# Designing a minibinder against pistachio NAC domain-containing protein 96-like

The target is NAC domain-containing protein 96-like from Pistacia vera.

Target sequence: MNQEVAVGVRFRPTDEELITYYLYMKMSGLEFPLPIVREVDIRNYNPWELPEQSILEDDQVWYFFSTPSKKYANSKQMARTTSEGTGYWKITGRDREVKNKRSGEVIGIKKTLVFYEGRNPDTVRTSWVMNEFHSINAASSQAYLSFFLIYYFN

Starting binder: MFSLDDLSDEELAELRAMAREYLSSSENPTDEQIDVFIRAFAIQFSGLPPDEKVRVMREELERFLQ

Predicted starting complex, target first:
Amino acid sequence: MNQEVAVGVRFRPTDEELITYYLYMKMSGLEFPLPIVREVDIRNYNPWELPEQSILEDDQVWYFFSTPSKKYANSKQMARTTSEGTGYWKITGRDREVKNKRSGEVIGIKKTLVFYEGRNPDTVRTSWVMNEFHSINAASSQAYLSFFLIYYFN
Amino acid sequence: MFSLDDLSDEELAELRAMAREYLSSSENPTDEQIDVFIRAFAIQFSGLPPDEKVRVMREELERFLQ
């Protein structure tokens, strides 16, 4: 808002960069002097509401930090229902390993989720996709301090 | 991808000193924290030529240092 997007900001980090630098900064409690990634609770928003929450304007891709609540820490729930009950995020496909290119070490996990709109049994798969990133070294209580990449196709 | 090897030794030393001052506002940073900070901050300016990256990073750090 008050930051000039024209200050040469083109934010397209790799998966490795997100985990190694951005998630590490956040987990360490370090703050950026020019914050361009906002922290939100993804569950408080339908996906079409998230673009306006993003500090960086974009037509397709938006980045957020999200800290999972303790309420879900003891749940094995694969779906993440939005607070308004209009739909939910569902994990799809296999978890993907993210590796350090130099060492080949696994540094994190990438999960892909798709938003489904409506209520059972009348749900519809949408074109909203989220990639959720987790550090391999996070303690279980902090395993959900995650970097979210949300995008829309079509 | 941004690489610190693209910066001169003088440019890198200046950025590290400014980053150390910025991060010290709450706790004394480790060298690792300083390096991660610089890399994370530089990623935000990936679209700029190297000399412009340094200028913009310096200007933004100076603004927050006062």

Every structure and outcome here reflects a computational prediction, not anything measured in a lab.

## 1. Phe37Met + Gln44Glu

The Phe37Met + Gln44Glu variant is predicted to lose a great deal of affinity. In the starting binder, Phe37 rests against target Met25 and Pro33, while Gln44 touches target Phe11 and Ile36 and hydrogen-bonds to the target's Tyr22 and Leu34 backbone. The candidate has no reliable placement. A charge in such greasy surroundings could be costly, though either substitution may be responsible.

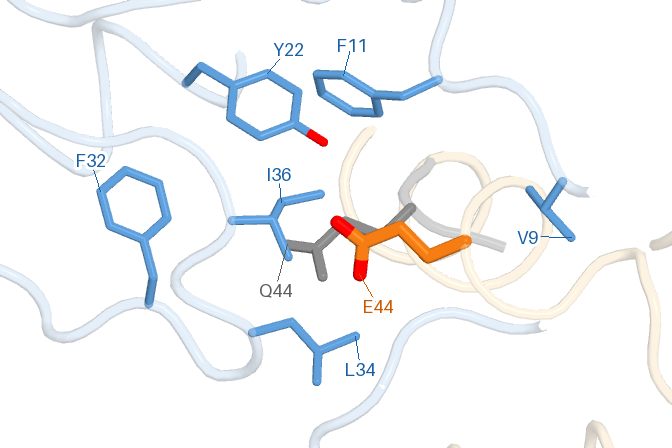
Gln44Glu near target Phe11, Tyr22, Leu34 and Ile36, with the old side chain gray, the new one orange and target residues blue. Only one of the repeated predictions is pictured each time, with dashes for its possible hydrogen bonds; a bond that most other predictions lack is treated as absent in the text.

## 2. Ile43Val + Glu60Met

Against the starting design, Ile43Val + Glu60Met computes as roughly flat for binding. Binder Val43 keeps the isoleucine's contacts with target Phe11, Pro13, Glu17, Tyr21 and Tyr22, and Met60 meets target Leu34 as the glutamate does. Neither substitution is kept.

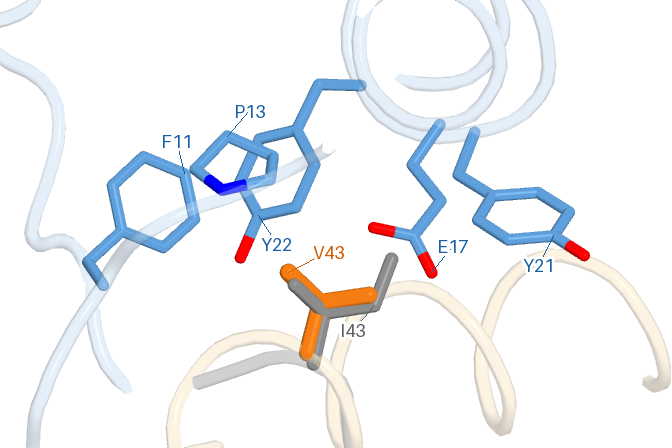
Ile43Val among target Phe11, Pro13, Glu17, Tyr21 and Tyr22.

## 3. Arg39Leu + Gln44Val

Introducing Arg39Leu + Gln44Val is expected to raise binding. Binder Leu39 lies against target Tyr21 as the arginine does, but without the charge. Val44 trades the glutamine's hydrogen bonds for nonpolar contact with target Val9, Phe32 and Leu34. Nearby, binder Phe41 gains target Leu34 and binder Gln33 gains target Tyr24, while binder Phe37 leaves target Met25.

A better match to a hydrophobic surface is a plausible reason, although the credit can't be divided. This becomes the best design so far.

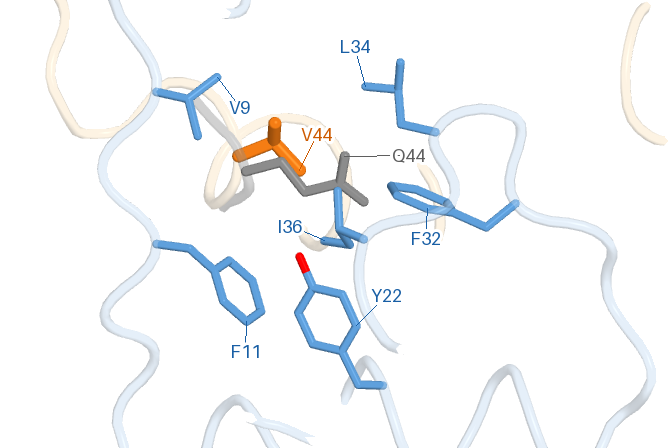
Gln44Val near target Val9, Phe11, Tyr22, Phe32 and Leu34.

## 4. Phe37Val + Val44Lys

With Phe37Val + Val44Lys present, the binder's modelled hold loosens sharply, and no dependable complex emerges. Valine may be too short to replace Phe37 against target Phe32 and Pro33, and Lys44 would bring a charge to target Val9, Phe32 and Leu34. The pair is dropped.

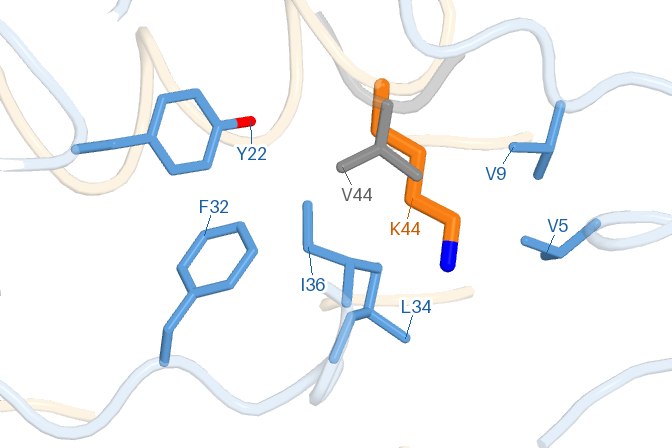
Val44Lys, with the variant laid onto the earlier design's pose, near target Val9, Phe32 and Leu34.

## 5. Phe37Tyr + Val56Tyr

The Phe37Tyr + Val56Tyr variant loses predicted affinity. Binder Tyr37 still meets target Phe32 and Pro33, and position 56, on the binder's third helix, has no consistent target contact either way. Binder Val44 loses target Leu34, while binder Phe45 gains target Val9 and binder Ser46 hydrogen-bonds to the target's Arg10 backbone. These mixed shifts don't clearly explain the decline, and neither substitution stays.

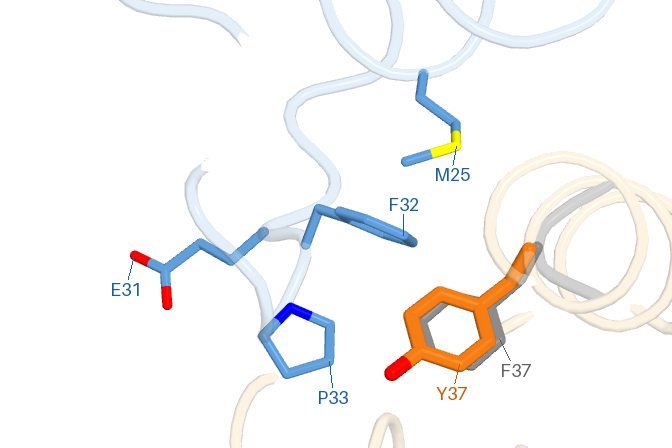
Phe37Tyr beside target Phe32 and Pro33.

## 6. Phe41Val + Phe45Val

Compared with the best design so far, Phe41Val + Phe45Val computes as negative for binding. Binder Phe41 covers target Phe32, Pro33 and Leu34, and Phe45 reaches target Val5 and Leu34. The candidate's position is uncertain, but shrinking both rings probably leaves this nonpolar patch poorly covered. Both phenylalanines remain.

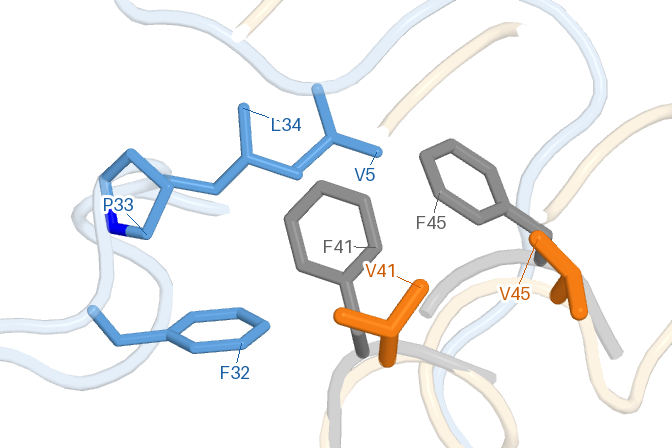
Phe41Val + Phe45Val near target Val5, Phe32, Pro33 and Leu34.

## 7. Val36Tyr + Gly47Leu

Introducing Val36Tyr + Gly47Leu is predicted to lower binding. Binder Val36 nestles against Tyr21, Tyr24 and Met25 on a target helix, while Gly47, in a binder loop, only grazes target Gly8 and Arg10. The candidate can't be placed with confidence. Tyrosine may crowd the helix, or the loop may need glycine's flexibility. Neither is carried forward.

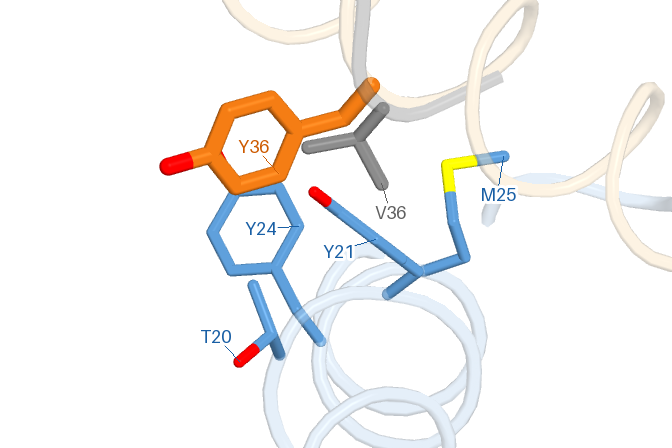
Val36Tyr facing target Tyr21, Tyr24 and Met25.

## 8. Ser26Lys

With Ser26Lys, the binder's computed grip stays about the same. The serine has no lasting target contact, whereas the lysine forms a salt bridge with target Glu31. Binder Ser46 also hydrogen-bonds to the target's Arg10 backbone. Exposed salt bridges often add little because water competes for both charges, which may apply here. Ser26 stays.

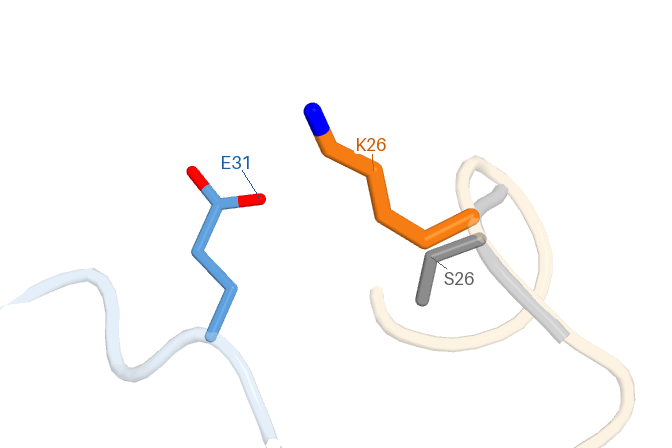
Ser26Lys and target Glu31.

## 9. Phe45His + Arg63Val

The Phe45His + Arg63Val variant is expected to lose much of its affinity, and it finds no trustworthy pose. Binder Phe45 sits against target Val5 and Leu34, which probably suit a polar histidine less well. Binder Arg63 makes no steady target contact, but replacing it could affect the binder's own helix. Both substitutions are discarded.

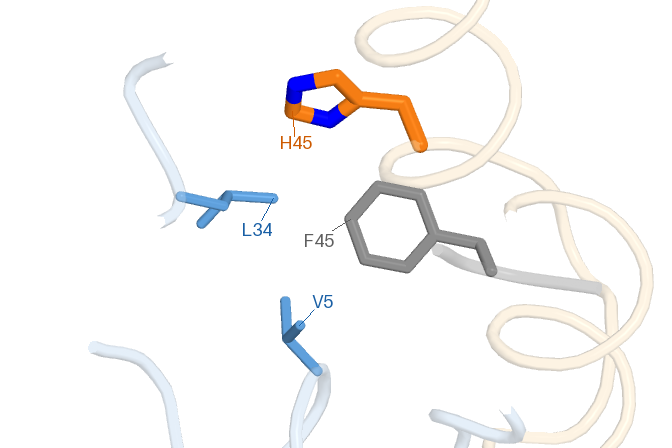
Phe45His, with the variant laid onto the earlier design's pose, near target Val5 and Leu34.

## 10. Ser8Thr + Phe37Leu

Ser8Thr + Phe37Leu computes as positive for binding against the best design so far. Binder position 8 stays clear of the interface. Leu37 keeps contact with target Phe32 but gives up Pro33. Meanwhile, binder Tyr22 hydrogen-bonds to the target's Glu31 backbone, and binder Val44 and Phe45 gain target Phe11 and Val9, respectively.

Leucine may let the binder's second helix settle more snugly, though a contribution from Thr8 can't be excluded. Both are carried forward.

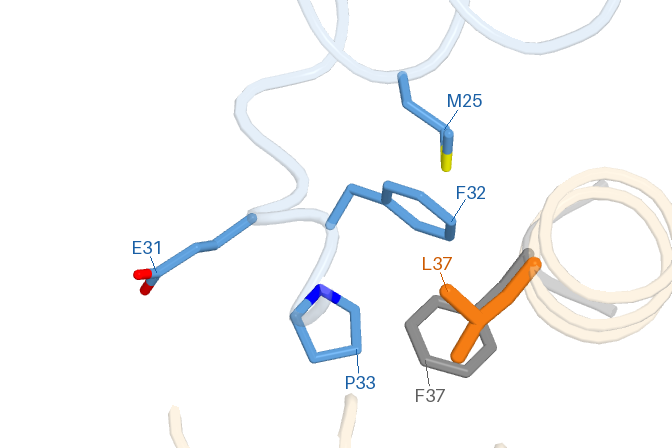
Phe37Leu beside target Glu31, Phe32 and Pro33.

## 11. Leu23Phe + Gln33Phe

Introducing Leu23Phe + Gln33Phe is predicted to lower binding greatly. Binder Leu23 just brushes target Leu30, and Gln33 contacts target Tyr24 and Leu30. The candidate lacks a reliable binding mode, so crowding by the new rings is only a guess. It is set aside.

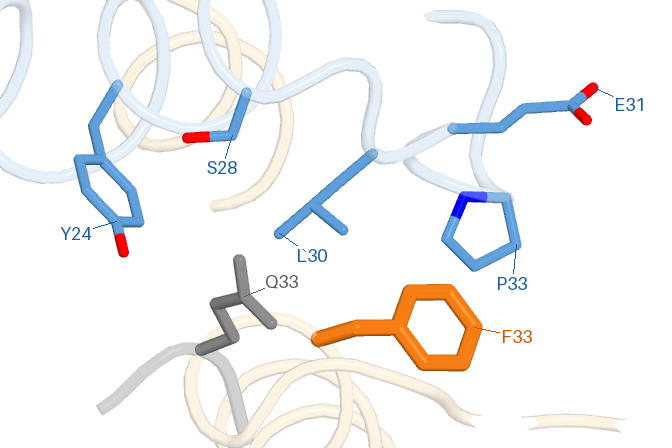
Gln33Phe, with the variant laid onto the earlier design's pose, near target Tyr24 and Leu30.

## 12. Phe41Tyr + Glu60Trp

With Phe41Tyr + Glu60Trp, the modelled hold weakens drastically and the binder's placement becomes uncertain. Tyr41 would add a hydroxyl where the phenylalanine meets target Phe32, Pro33 and Leu34. Trp60 would add considerable bulk where the glutamate only skims target Leu34. Either could disturb the fit, and neither is kept.

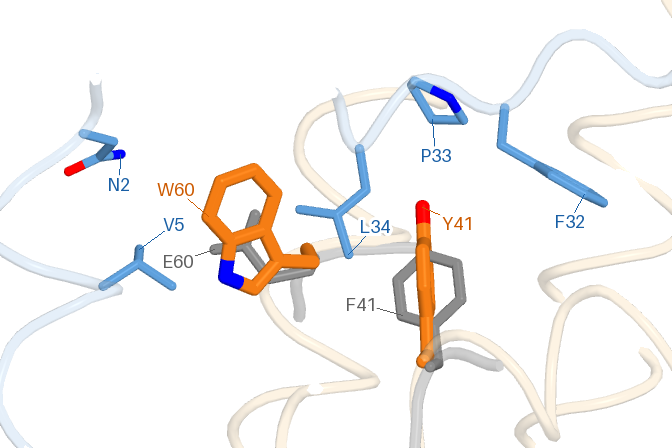
Phe41Tyr + Glu60Trp near target Val5, Phe32, Pro33 and Leu34.

## 13. Glu32Lys + Phe41Met

The Glu32Lys + Phe41Met variant suffers a large predicted loss of affinity, with no convincing complex. Binder position 32, which lies against target Tyr24, reverses its charge. Position 41 swaps a rigid ring for a flexible chain that may cover target Phe32, Pro33 and Leu34 less well. The effects can't be separated, and both are dropped.

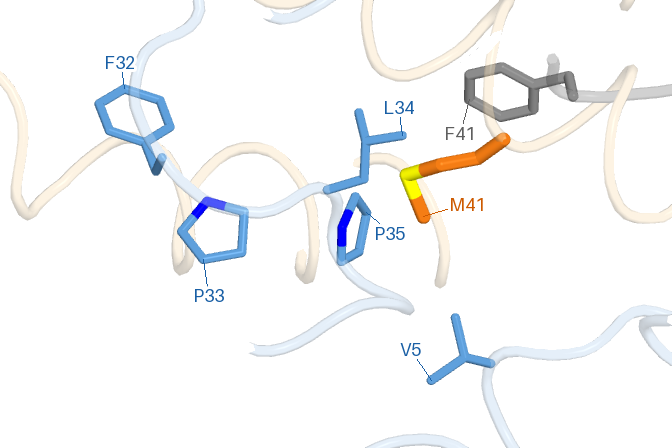
Phe41Met near target Phe32, Pro33 and Leu34.

## 14. Leu37Glu

Leu37Glu computes as strongly negative for binding. The binder's leucine rests against target Phe32, and the glutamate version can't be positioned reliably. This substitution comes alone, so the loss belongs to position 37, probably because a carboxylate is costly to bury against a nonpolar ring. Leu37 stays.

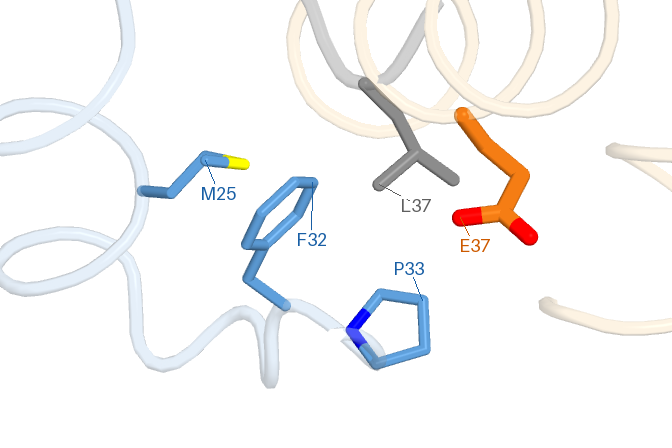
Leu37Glu, with the variant laid onto the earlier design's pose, near target Met25, Phe32 and Pro33.

## 15. Ile43Val

Introducing Ile43Val is expected to raise binding substantially. Binder Val43 touches the same target residues as the isoleucine (Phe11, Pro13, Glu17, Tyr21 and Tyr22), and binder Phe45 loses target Val9, so the contacts don't explain the gain.

The same substitution gives no net benefit in candidate 2. Either Glu60Met masks it there, or it depends on the substitutions adopted since. This is now the best design so far.

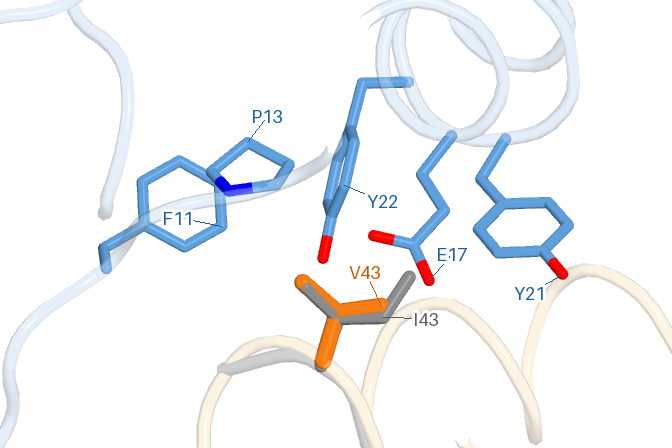
Ile43Val surrounded by target Phe11, Pro13, Glu17, Tyr21 and Tyr22.

## 16. Gln33Asn

With Gln33Asn, the binder's predicted hold is essentially unchanged. Binder Asn33 still touches target Leu30 and hydrogen-bonds to target Tyr24, which the glutamine simply leans against. Binder Phe45 also regains target Val9. The two amides appear about equally suitable, and Gln33 is retained.

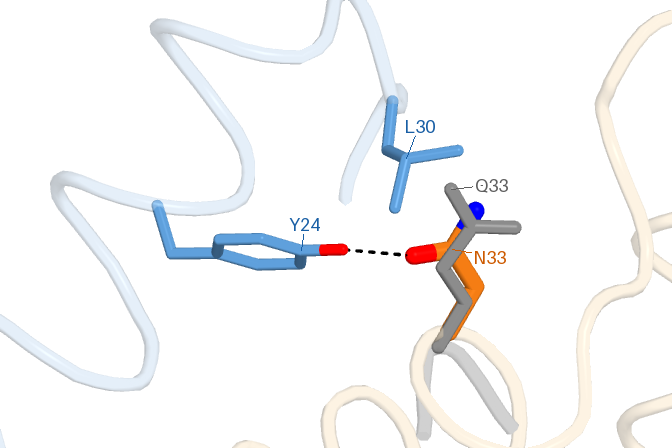
Gln33Asn beside target Tyr24 and Leu30.

## 17. Phe41Leu + Val44Ala

The Phe41Leu + Val44Ala variant loses affinity in the prediction. Binder Leu41 keeps target Phe32 and Leu34 but loses Pro33, which binder Leu37 picks up. Ala44 gives up the valine's contacts with target Phe11, Phe32 and Leu34, and instead makes a backbone-to-backbone hydrogen bond with target Arg10. Binder Val43 loses target Phe11, while binder Phe45 gains target Val9. The smaller side chains probably leave the hydrophobic center underfilled, and neither is kept.

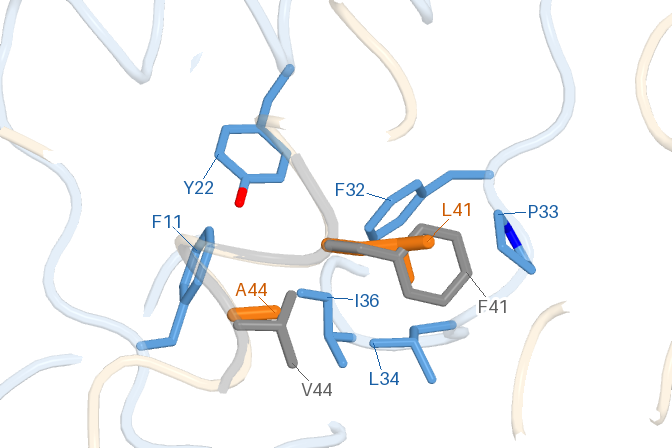
Phe41Leu + Val44Ala near target Phe11, Phe32, Pro33 and Leu34.

## The final design and what the target wants

Candidate 15 is the overall best, with a confidently modelled interface and far better predicted binding than the start. It carries Ser8Thr + Phe37Leu + Arg39Leu + Ile43Val + Gln44Val.

Final binder: MFSLDDLTDEELAELRAMAREYLSSSENPTDEQIDVLILAFAVVFSGLPPDEKVRVMREELERFLQ

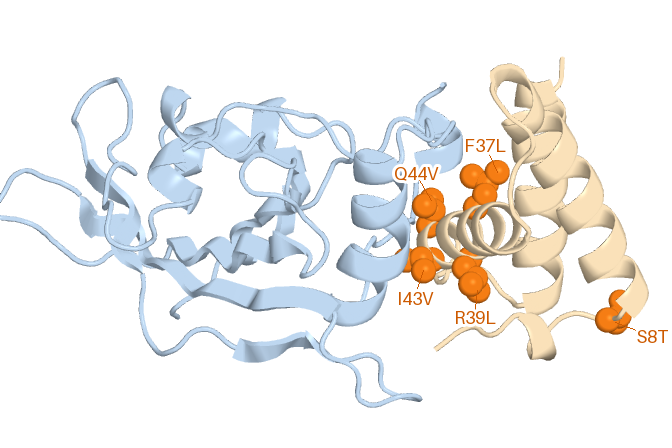
The final complex, with the target pale blue, the binder pale orange and the side chains that differ from the start as orange spheres.

The predictions favor a largely hydrophobic face on the binder's second helix. Val36, Leu39 and Ala40 meet the target helix spanning Tyr21 to Met25, and Val43 sits by target Phe11, Pro13, Tyr21 and Tyr22. Binder Leu37, Phe41, Val44 and Phe45 cover the target's Phe32–Leu34 loop, supported by binder Tyr22 and Phe64.

The favored side chains are compact and aliphatic at binder positions 36, 43 and 44, with leucine at 37 and 39 and phenylalanine at 41 and 45. Valine at 43 has the most direct support, at least alongside the other adopted substitutions, while the remaining preferences come mostly from paired changes. At the edge, either amide serves at binder position 33, and a salt bridge to target Glu31 brings no clear benefit.

The predictions argue against a negative charge at binder position 37 and, less directly, against either charge at 44, replacing Phe41 or Phe45, or adding large rings at 33 or 36.